Mutating a nanobody against a Hyphomicrobiales protein

The target is the regulator of nucleoside diphosphate kinase N-terminal domain-containing protein from Hyphomicrobiales.

Target sequence: MAAAPPSLEINVLPSATLPDILINSDDYNRVSLLAERASGQMPYVSAYLERELNRAEVCDPWQPAGVSMGQRVMFRLDDEPMQRLGRLIYPNRAFGEKGSVPILGPVGAALIGMHRNSSIEWLDGGRLRTLTVLDYGW

Starting nanobody, numbered sequentially rather than by an antibody scheme: QVQLVESGGGLVQAGGSLRLSCAASGFTVNSRDMAWFRRAPGKEREFVAAIRSGSDITFYTDSVKGRFTISRDHAKNTVSLQMNSLRPEDTAVYYCATADPDTLILYWGQGTRVTVSA

Here is the predicted structure of the unmutated complex.
């Protein structure tokens, strides 16, 4: 059982700046389809992903992009002293892969397309939450 | 409870070899991805090599492909990095790392220094 997502009520603060995101066209197309298909069962994550995809810059698959599907991503949550590392994955029909971050989860949806050292903020039940990308690409 | 202890660093001439070892406690090395990173003086930590949980699938940064080999020893619960054809630019502190498969929290060893002299 996946942990209950943190609140998916993602409200951008009036003064908050959304980071630029750059997604290769293969990921863009596949994640878009997946978000659309998930709208009935996971409406909050689906809506969030659609919003992020709508604002994303799209590049060719051979060009450097931000965080891409299948990559390991090193990131930090809030001001936590520890770092986290997981592989951004599509839903798995077989056994779930340990050490992974699903694209249809709040962390995975926030990671796609982000550049190194960029951060995204949202309100989670009145509390400001922050995700910062430290490294990715392997 | 998770601990990673690196060993095997030292001073070596260019063209030489070193074998680094990472002793793990609190988990079995096969149950998680295991990785080596390095930090050269004045630079950011960078990825070197990784080995995937439950398999022999490995990954390497381009600058070390063909020269470095990551491997696991299940009996000793260690991960090793065999470094051949060493170059001065390989000089760095080398860190063993692993992430908790559920929380994704990343754990680091304290590092072992490798110095490659010309």
């Amino acid at each position: 059982m996946a942990a209950a997502p943190p609140s998916l009520e993602i409200n951008v603060l009036p003064s908050a700046t959304l980071p630029d995101i750059l997604i290769n066209s293969d990921d863009y197309n596949r994640v878009s389809l997946l978000a659309e298909r998930a709208s009935g069962q996971m409406p909050y994550v689906s809506a969030y992903l659609e919003r992020e995809l709508n604002r994303a810059e799209v590049c060719d698959p051979w060009q450097p992009a931000g965080v891409s599907m299948g990559q390991r991503v090193m990131f930090r949550l809030d001001d936590e002293p520890m770092q986290r590392l997981g592989r951004l994955i599509y839903p798995n029909r077989a056994f779930g892969e340990k050490g992974s971050v699903p694209i249809l989860g709040p962390v995975g949806a926030a990671l796609i397309g982000m550049h190194r050292n960029s951060s995204i903020e949202w309100l989670d039940g009145g509390r400001l939450r922050t995700l910062t990308v430290l490294d990715y690409g392997w | 409870q998770v601990q990673l202890v690196e060993s095997g660093g030292g001073l070596v001439q260019a063209g030489g070899s070193l074998r680094l070892s990472c002793a793990a406690s609190g988990f079995t090395v096969n149950s998680r991805d295991m990785a080596w990173f390095r930090r050269a003086p004045g630079k950011e930590r960078e990825f070197v090599a990784a080995i995937r949980s439950g398999s022999d699938i490995t990954f390497y940064t381009d600058s070390v492909k063909g020269r470095f080999t990551i491997s696991r020893d299940h009996a000793k619960n260690t991960v090793s990095l065999q470094m051949n054809s060493l170059r001065p630019e390989d000089t760095a502190v080398y860190y063993c790392a692993t992430a908790d498969p559920d929380t994704l929290i990343l754990y680091w060893g304290q590092g072992t220094r490798v110095t490659v002299s010309a």

All structures and binding outcomes here are computed predictions, untested by experiment.

Q: In the binder's CDR3 loop, Leu104 rests against target Phe75, Arg84, Gly86 and Gly99, and Leu106 against target Met74, Gln83, Arg84 and Leu85. Their backbones hydrogen-bond to those of target Leu85 and Gln83, respectively. What does Leu104→Asn + Leu106→Trp do?

A: The variant is predicted to bind far worse, with no reliable placement on the target. Added polarity at 104 or bulk at 106 could be responsible. The starting nanobody remains the working design.

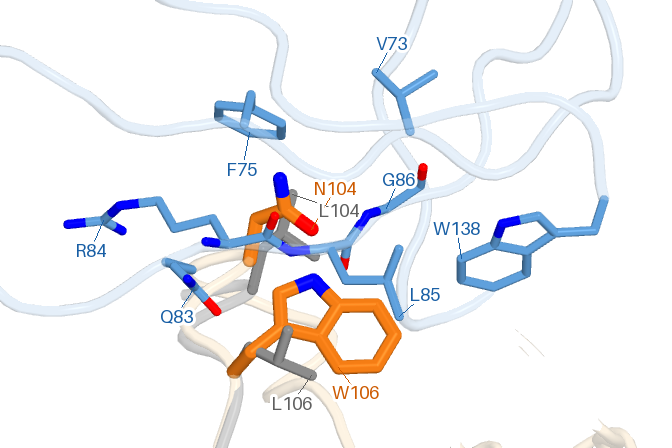
Leu104→Asn + Leu106→Trp near target Phe75 and Leu85, with old side chains gray, new ones orange and target residues blue. These views use one predicted model apiece and draw its polar contacts as dashes; a bond that most other predictions lack is treated as absent in the text.

Q: Binder Thr103 makes a backbone hydrogen bond to target Arg84, which Leu104 also touches. How does Thr103→Trp + Leu104→Thr fare?

A: Predicted binding is far worse, and no dependable complex emerges. Threonine may be too short to replace leucine, though the large tryptophan could also interfere.

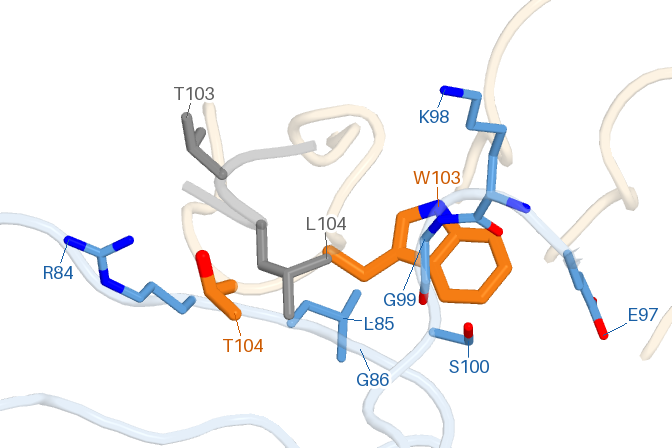
Thr103→Trp + Leu104→Thr beside target Arg84, Gly86 and Lys98.

Q: What if the two leucines lying along target residues 83 to 86 both shrink, through Leu104→Gly + Leu106→Val?

A: This pair is predicted to bind far worse, its position uncertain. Both mutations remove nonpolar surface, and glycine may also loosen the paired backbone.

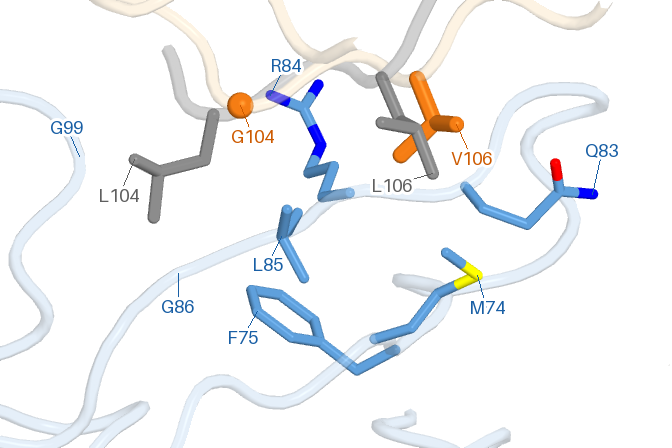
Leu104→Gly + Leu106→Val with target Met74, Leu85 and Gly99.

Q: Binder Pro101 leans on target Lys98 and pairs backbones with target Gly99, while Thr103 bonds to target Arg84. What follows from Pro101→Gln + Thr103→Tyr?

A: Modelled binding is far worse, leaving no trustworthy contacts to read. Losing proline's rigidity or adding a bulky ring might reshape the loop.

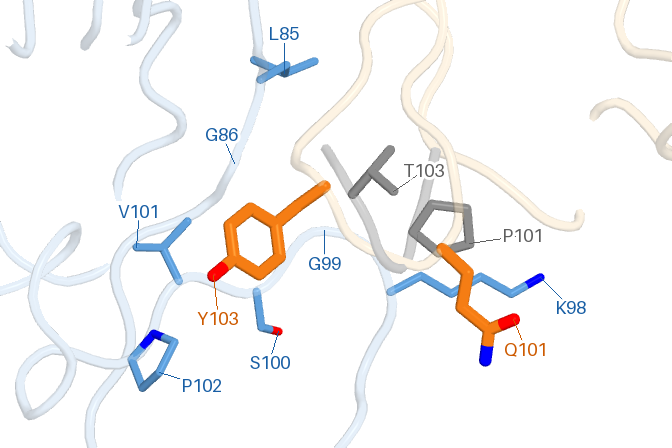
Pro101→Gln + Thr103→Tyr near target Lys98 and Gly99.

Q: Binder Leu106 contacts the hydrophobic Met74 and Leu85 of the target. Does switching to its isomer, Leu106→Ile, matter?

A: Yes, it is predicted to bind worse. Isoleucine keeps the same partners, but binder Trp108 loses its hydrogen bond to target Gln83, while binder Phe59 gains contact with target Trp138. Branching nearer the backbone may shift how the nanobody sits.

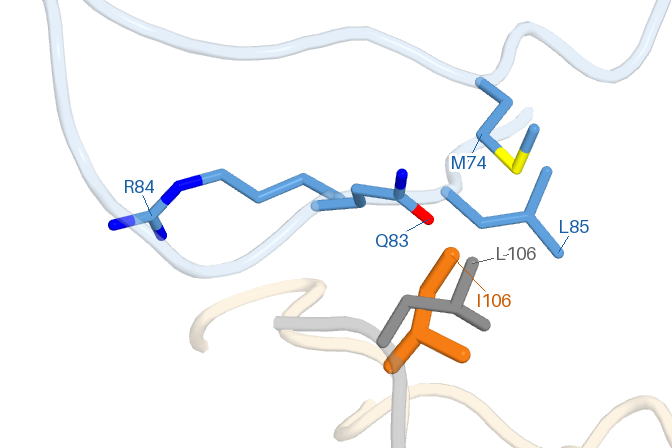
Leu106→Ile among target Met74, Gln83, Arg84 and Leu85.

Q: Binder Asp102 forms a salt bridge with target Lys98. What is the effect of Asp102→Gly?

A: The mutant is predicted to bind worse. Glycine makes no lasting contact with the target, so the missing charge pair, perhaps with added flexibility, is the likely cost.

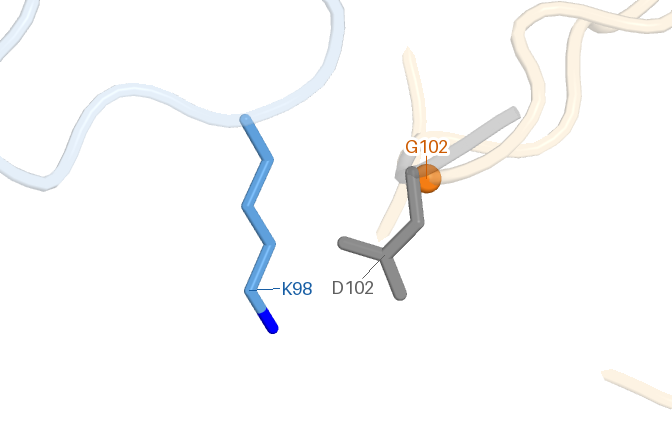
Asp102→Gly next to target Lys98.

Q: Arg52, in the binder's CDR2, sits near the similarly charged target Arg72 and Arg87, while Leu106 lies against target Met74. How does Arg52→Ser + Leu106→Tyr compare?

A: It is predicted to bind far worse and finds no convincing orientation. Serine should ease the repulsion, which casts suspicion on tyrosine's bulk, but this step cannot separate them.

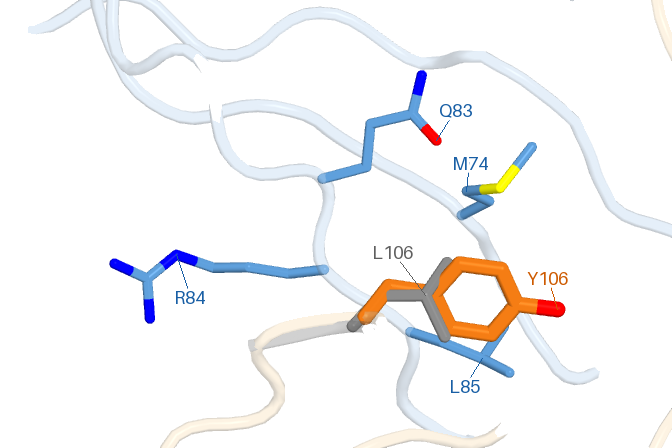
Leu106→Tyr with target Met74, Gln83 and Leu85.

Q: At those same sites, by target Arg72 and Met74, what does Arg52→Lys + Leu106→Lys do?

A: Predicted binding is again far worse, with the complex unresolved. Position 52 stays positive, and position 106 would bring a charge onto nonpolar surface, probably an expensive move.

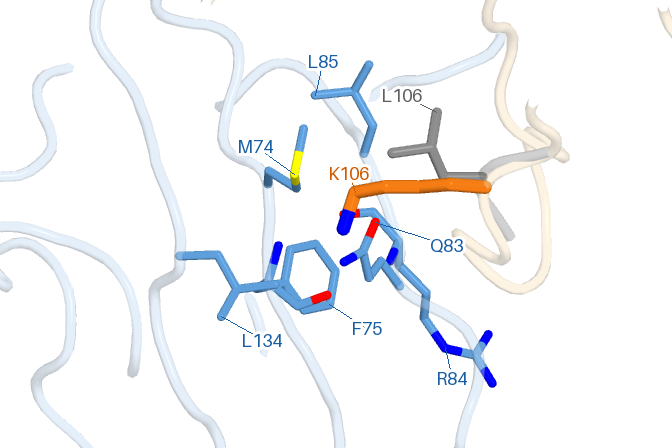
Leu106→Lys near target Met74, Arg84 and Leu85.

Q: Binder Leu104 covers target Gly86 and Gly99, and Leu106 covers target Leu85. What happens with aromatic rings there, Leu104→Tyr + Leu106→Phe?

A: The variant is predicted to bind far worse and cannot be placed with confidence. Hydrophobic surface alone seems insufficient if the shape differs. The working design is still the starting sequence.

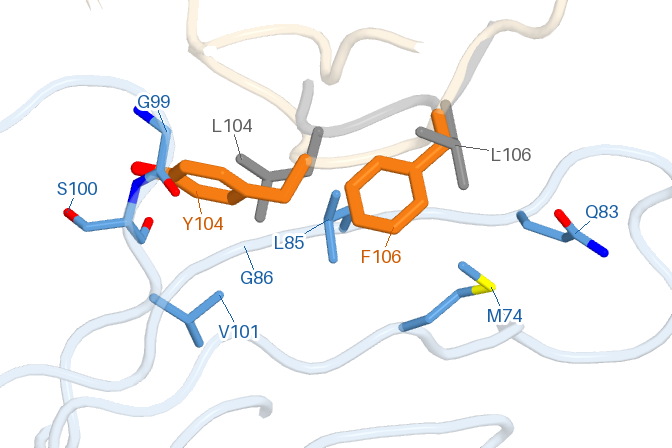
Leu104→Tyr + Leu106→Phe beside target Met74, Gly86 and Gly99.

Q: Binder Arg52 faces target Arg72 and Arg87, and Phe59, also in CDR2, only grazes that Arg72. What comes of Arg52→Phe + Phe59→Arg?

A: The pair is predicted to bind better and becomes the working design. Phe52 lies against target Arg72, while Arg59 hydrogen-bonds to the backbone of target Gly137 and touches target Trp138. Replacing a repelling charge with a ring that can pack against arginine plausibly helps, although this step alone credits neither mutation.

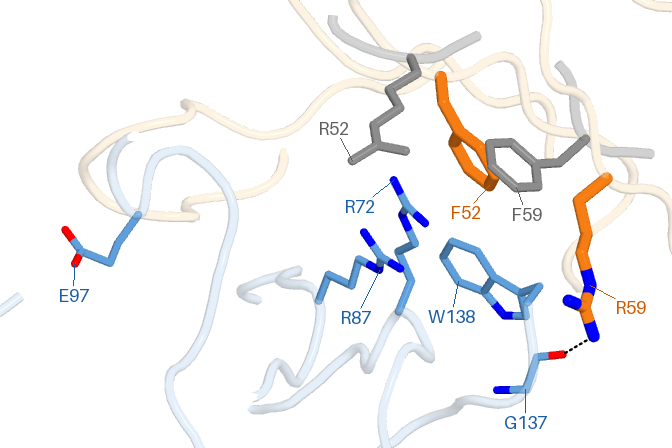
Arg52→Phe + Phe59→Arg with target Arg72, Arg87, Gly137 and Trp138.

Q: Binder Asp102 still pairs with target Lys98, and Leu106 contacts target Met74, Gln83 and Leu85. How does Asp102→Glu + Leu106→Lys fare?

A: It is predicted to bind far worse, without a credible bound arrangement. Glutamate preserves the charge, so lysine on a nonpolar patch is the likelier cause.

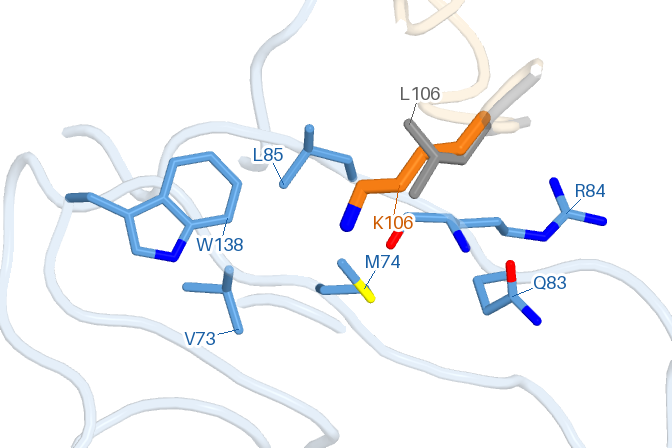
Leu106→Lys near target Met74, Gln83 and Trp138.

Q: Binder Arg59 engages target Gly137 and Trp138, and Leu104 touches target Arg84, Gly86 and Gly99. What does Arg59→Phe + Leu104→Ser bring?

A: Computed binding is far worse. Phe59 keeps contact with target Trp138 but lacks the Gly137 bond. Ser104 retains target Arg84 and the backbone bond to Leu85, yet loses both glycines. Either loss could matter on this evidence.

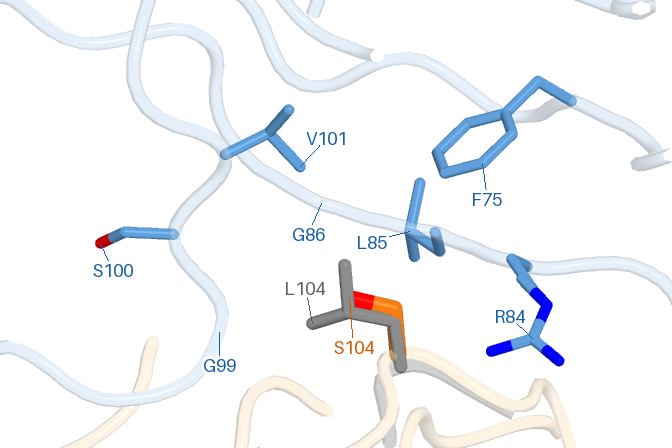
Leu104→Ser among target Arg84, Gly86 and Gly99.

Q: Binder Pro101 and Leu104 both meet target Gly99. What is the result of Pro101→His + Leu104→Glu?

A: The mutant is predicted to bind far worse, and its contacts are too uncertain to interpret. Burying a carboxylate where leucine sat is probably costly, and histidine may contribute.

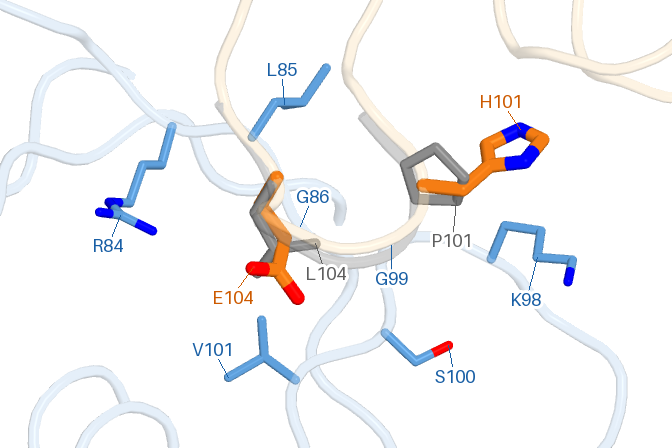
Pro101→His + Leu104→Glu near target Gly86, Lys98 and Gly99.

Q: Binder Arg59 bonds to target Gly137 and rests on target Trp138. What does Arg59→Phe do alone?

A: It is predicted to bind better and is carried forward. Phe59 packs against target Trp138, and that aromatic pairing may outweigh the lost hydrogen bond. This points to Leu104→Ser as the cause of the earlier drop. The working design now differs from the start only by Arg52→Phe, which therefore helps by itself.

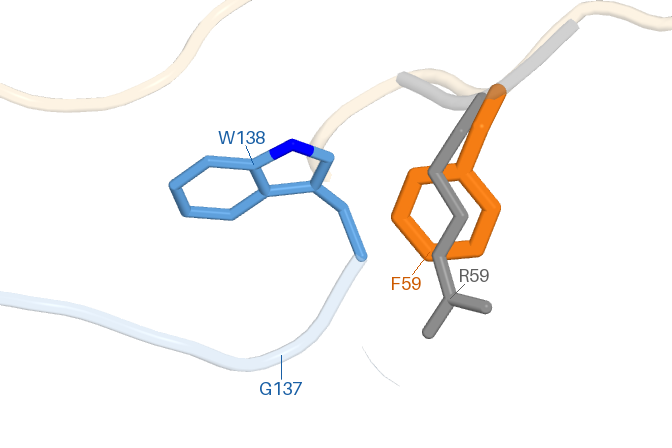
Arg59→Phe beside target Gly137 and Trp138.

Q: Binder Phe52 lies on target Arg72, and Pro101 contacts target Lys98 and Gly99. How does Phe52→Glu + Pro101→Asn compare?

A: This variant is predicted to bind better and becomes the working design. Glu52 forms a salt bridge with target Arg72, and Asn101 preserves proline's contacts. Binder Phe59 gains packing against target Arg72, while Leu104 loses its contact with target Arg84. The new charge pair is a plausible reason, but neither mutation is tested alone.

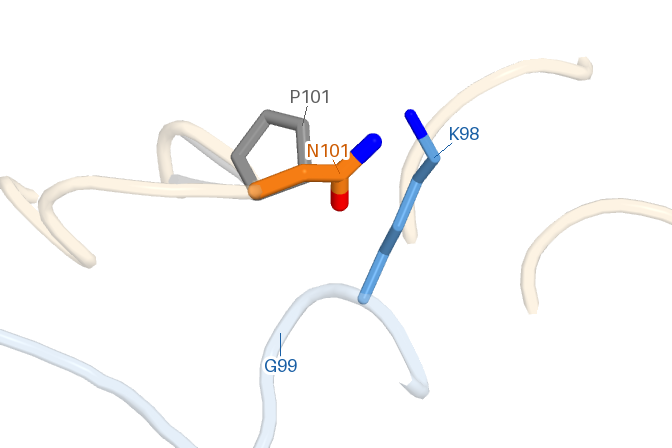
Pro101→Asn with target Lys98 and Gly99.

Q: Binder Asn101 touches target Lys98 and Gly99, and Leu104 covers target Gly86 and Gly99. What follows from Asn101→Pro + Leu104→Ser?

A: Predicted binding is far worse, so the working design stands. Proline makes the same contacts as asparagine. Serine touches target Arg84 and keeps its backbone bond, but again leaves both glycines, which probably explains the drop.

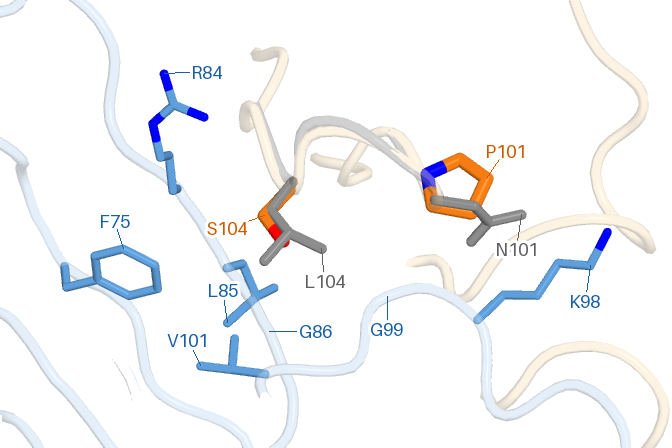
Asn101→Pro + Leu104→Ser near target Gly86, Lys98 and Gly99.

The best design overall carries Arg52→Glu + Pro101→Asn. It has a confidently modelled interface and is predicted to bind far better than the start.

Final sequence: QVQLVESGGGLVQAGGSLRLSCAASGFTVNSRDMAWFRRAPGKEREFVAAIESGSDITFYTDSVKGRFTISRDHAKNTVSLQMNSLRPEDTAVYYCATADNDTLILYWGQGTRVTVSA

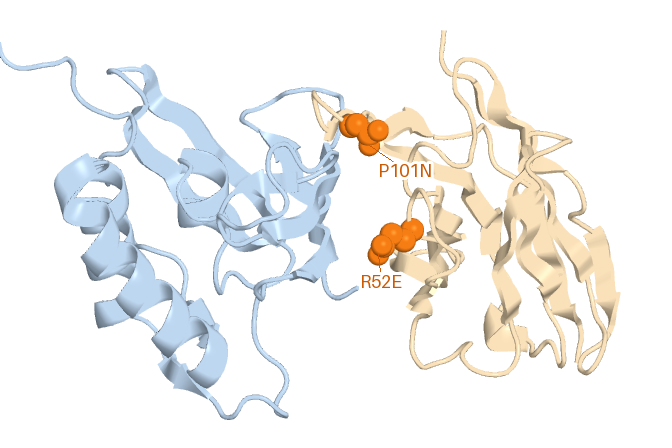
The final complex, with the target pale blue, the binder pale orange and the side chains from Arg52→Glu + Pro101→Asn as orange spheres.

The predictions favor a CDR3 that pairs its backbone with target Gln83, Leu85 and Gly99, placing Leu104 over target Gly86 and Gly99 and Leu106 against target Met74 and Leu85. Every variant replacing either leucine fares worse, although most carry a second mutation. Smaller, polar, charged and aromatic replacements are best avoided at both sites, as is isoleucine at 106. Binder position 101 accepts proline or asparagine. Aspartate is preferred to glycine at 102, though its salt bridge is not among the final contacts.

Around target Arg72, the predictions favor acidic binder residues, Asp33 and Glu52, with phenylalanine at 52 also preferable to arginine. Target Trp138 suits aromatic neighbors, supplied by binder Phe37, Phe47 and Phe59, and at 59 phenylalanine is favored over arginine despite the extra hydrogen bond arginine offers.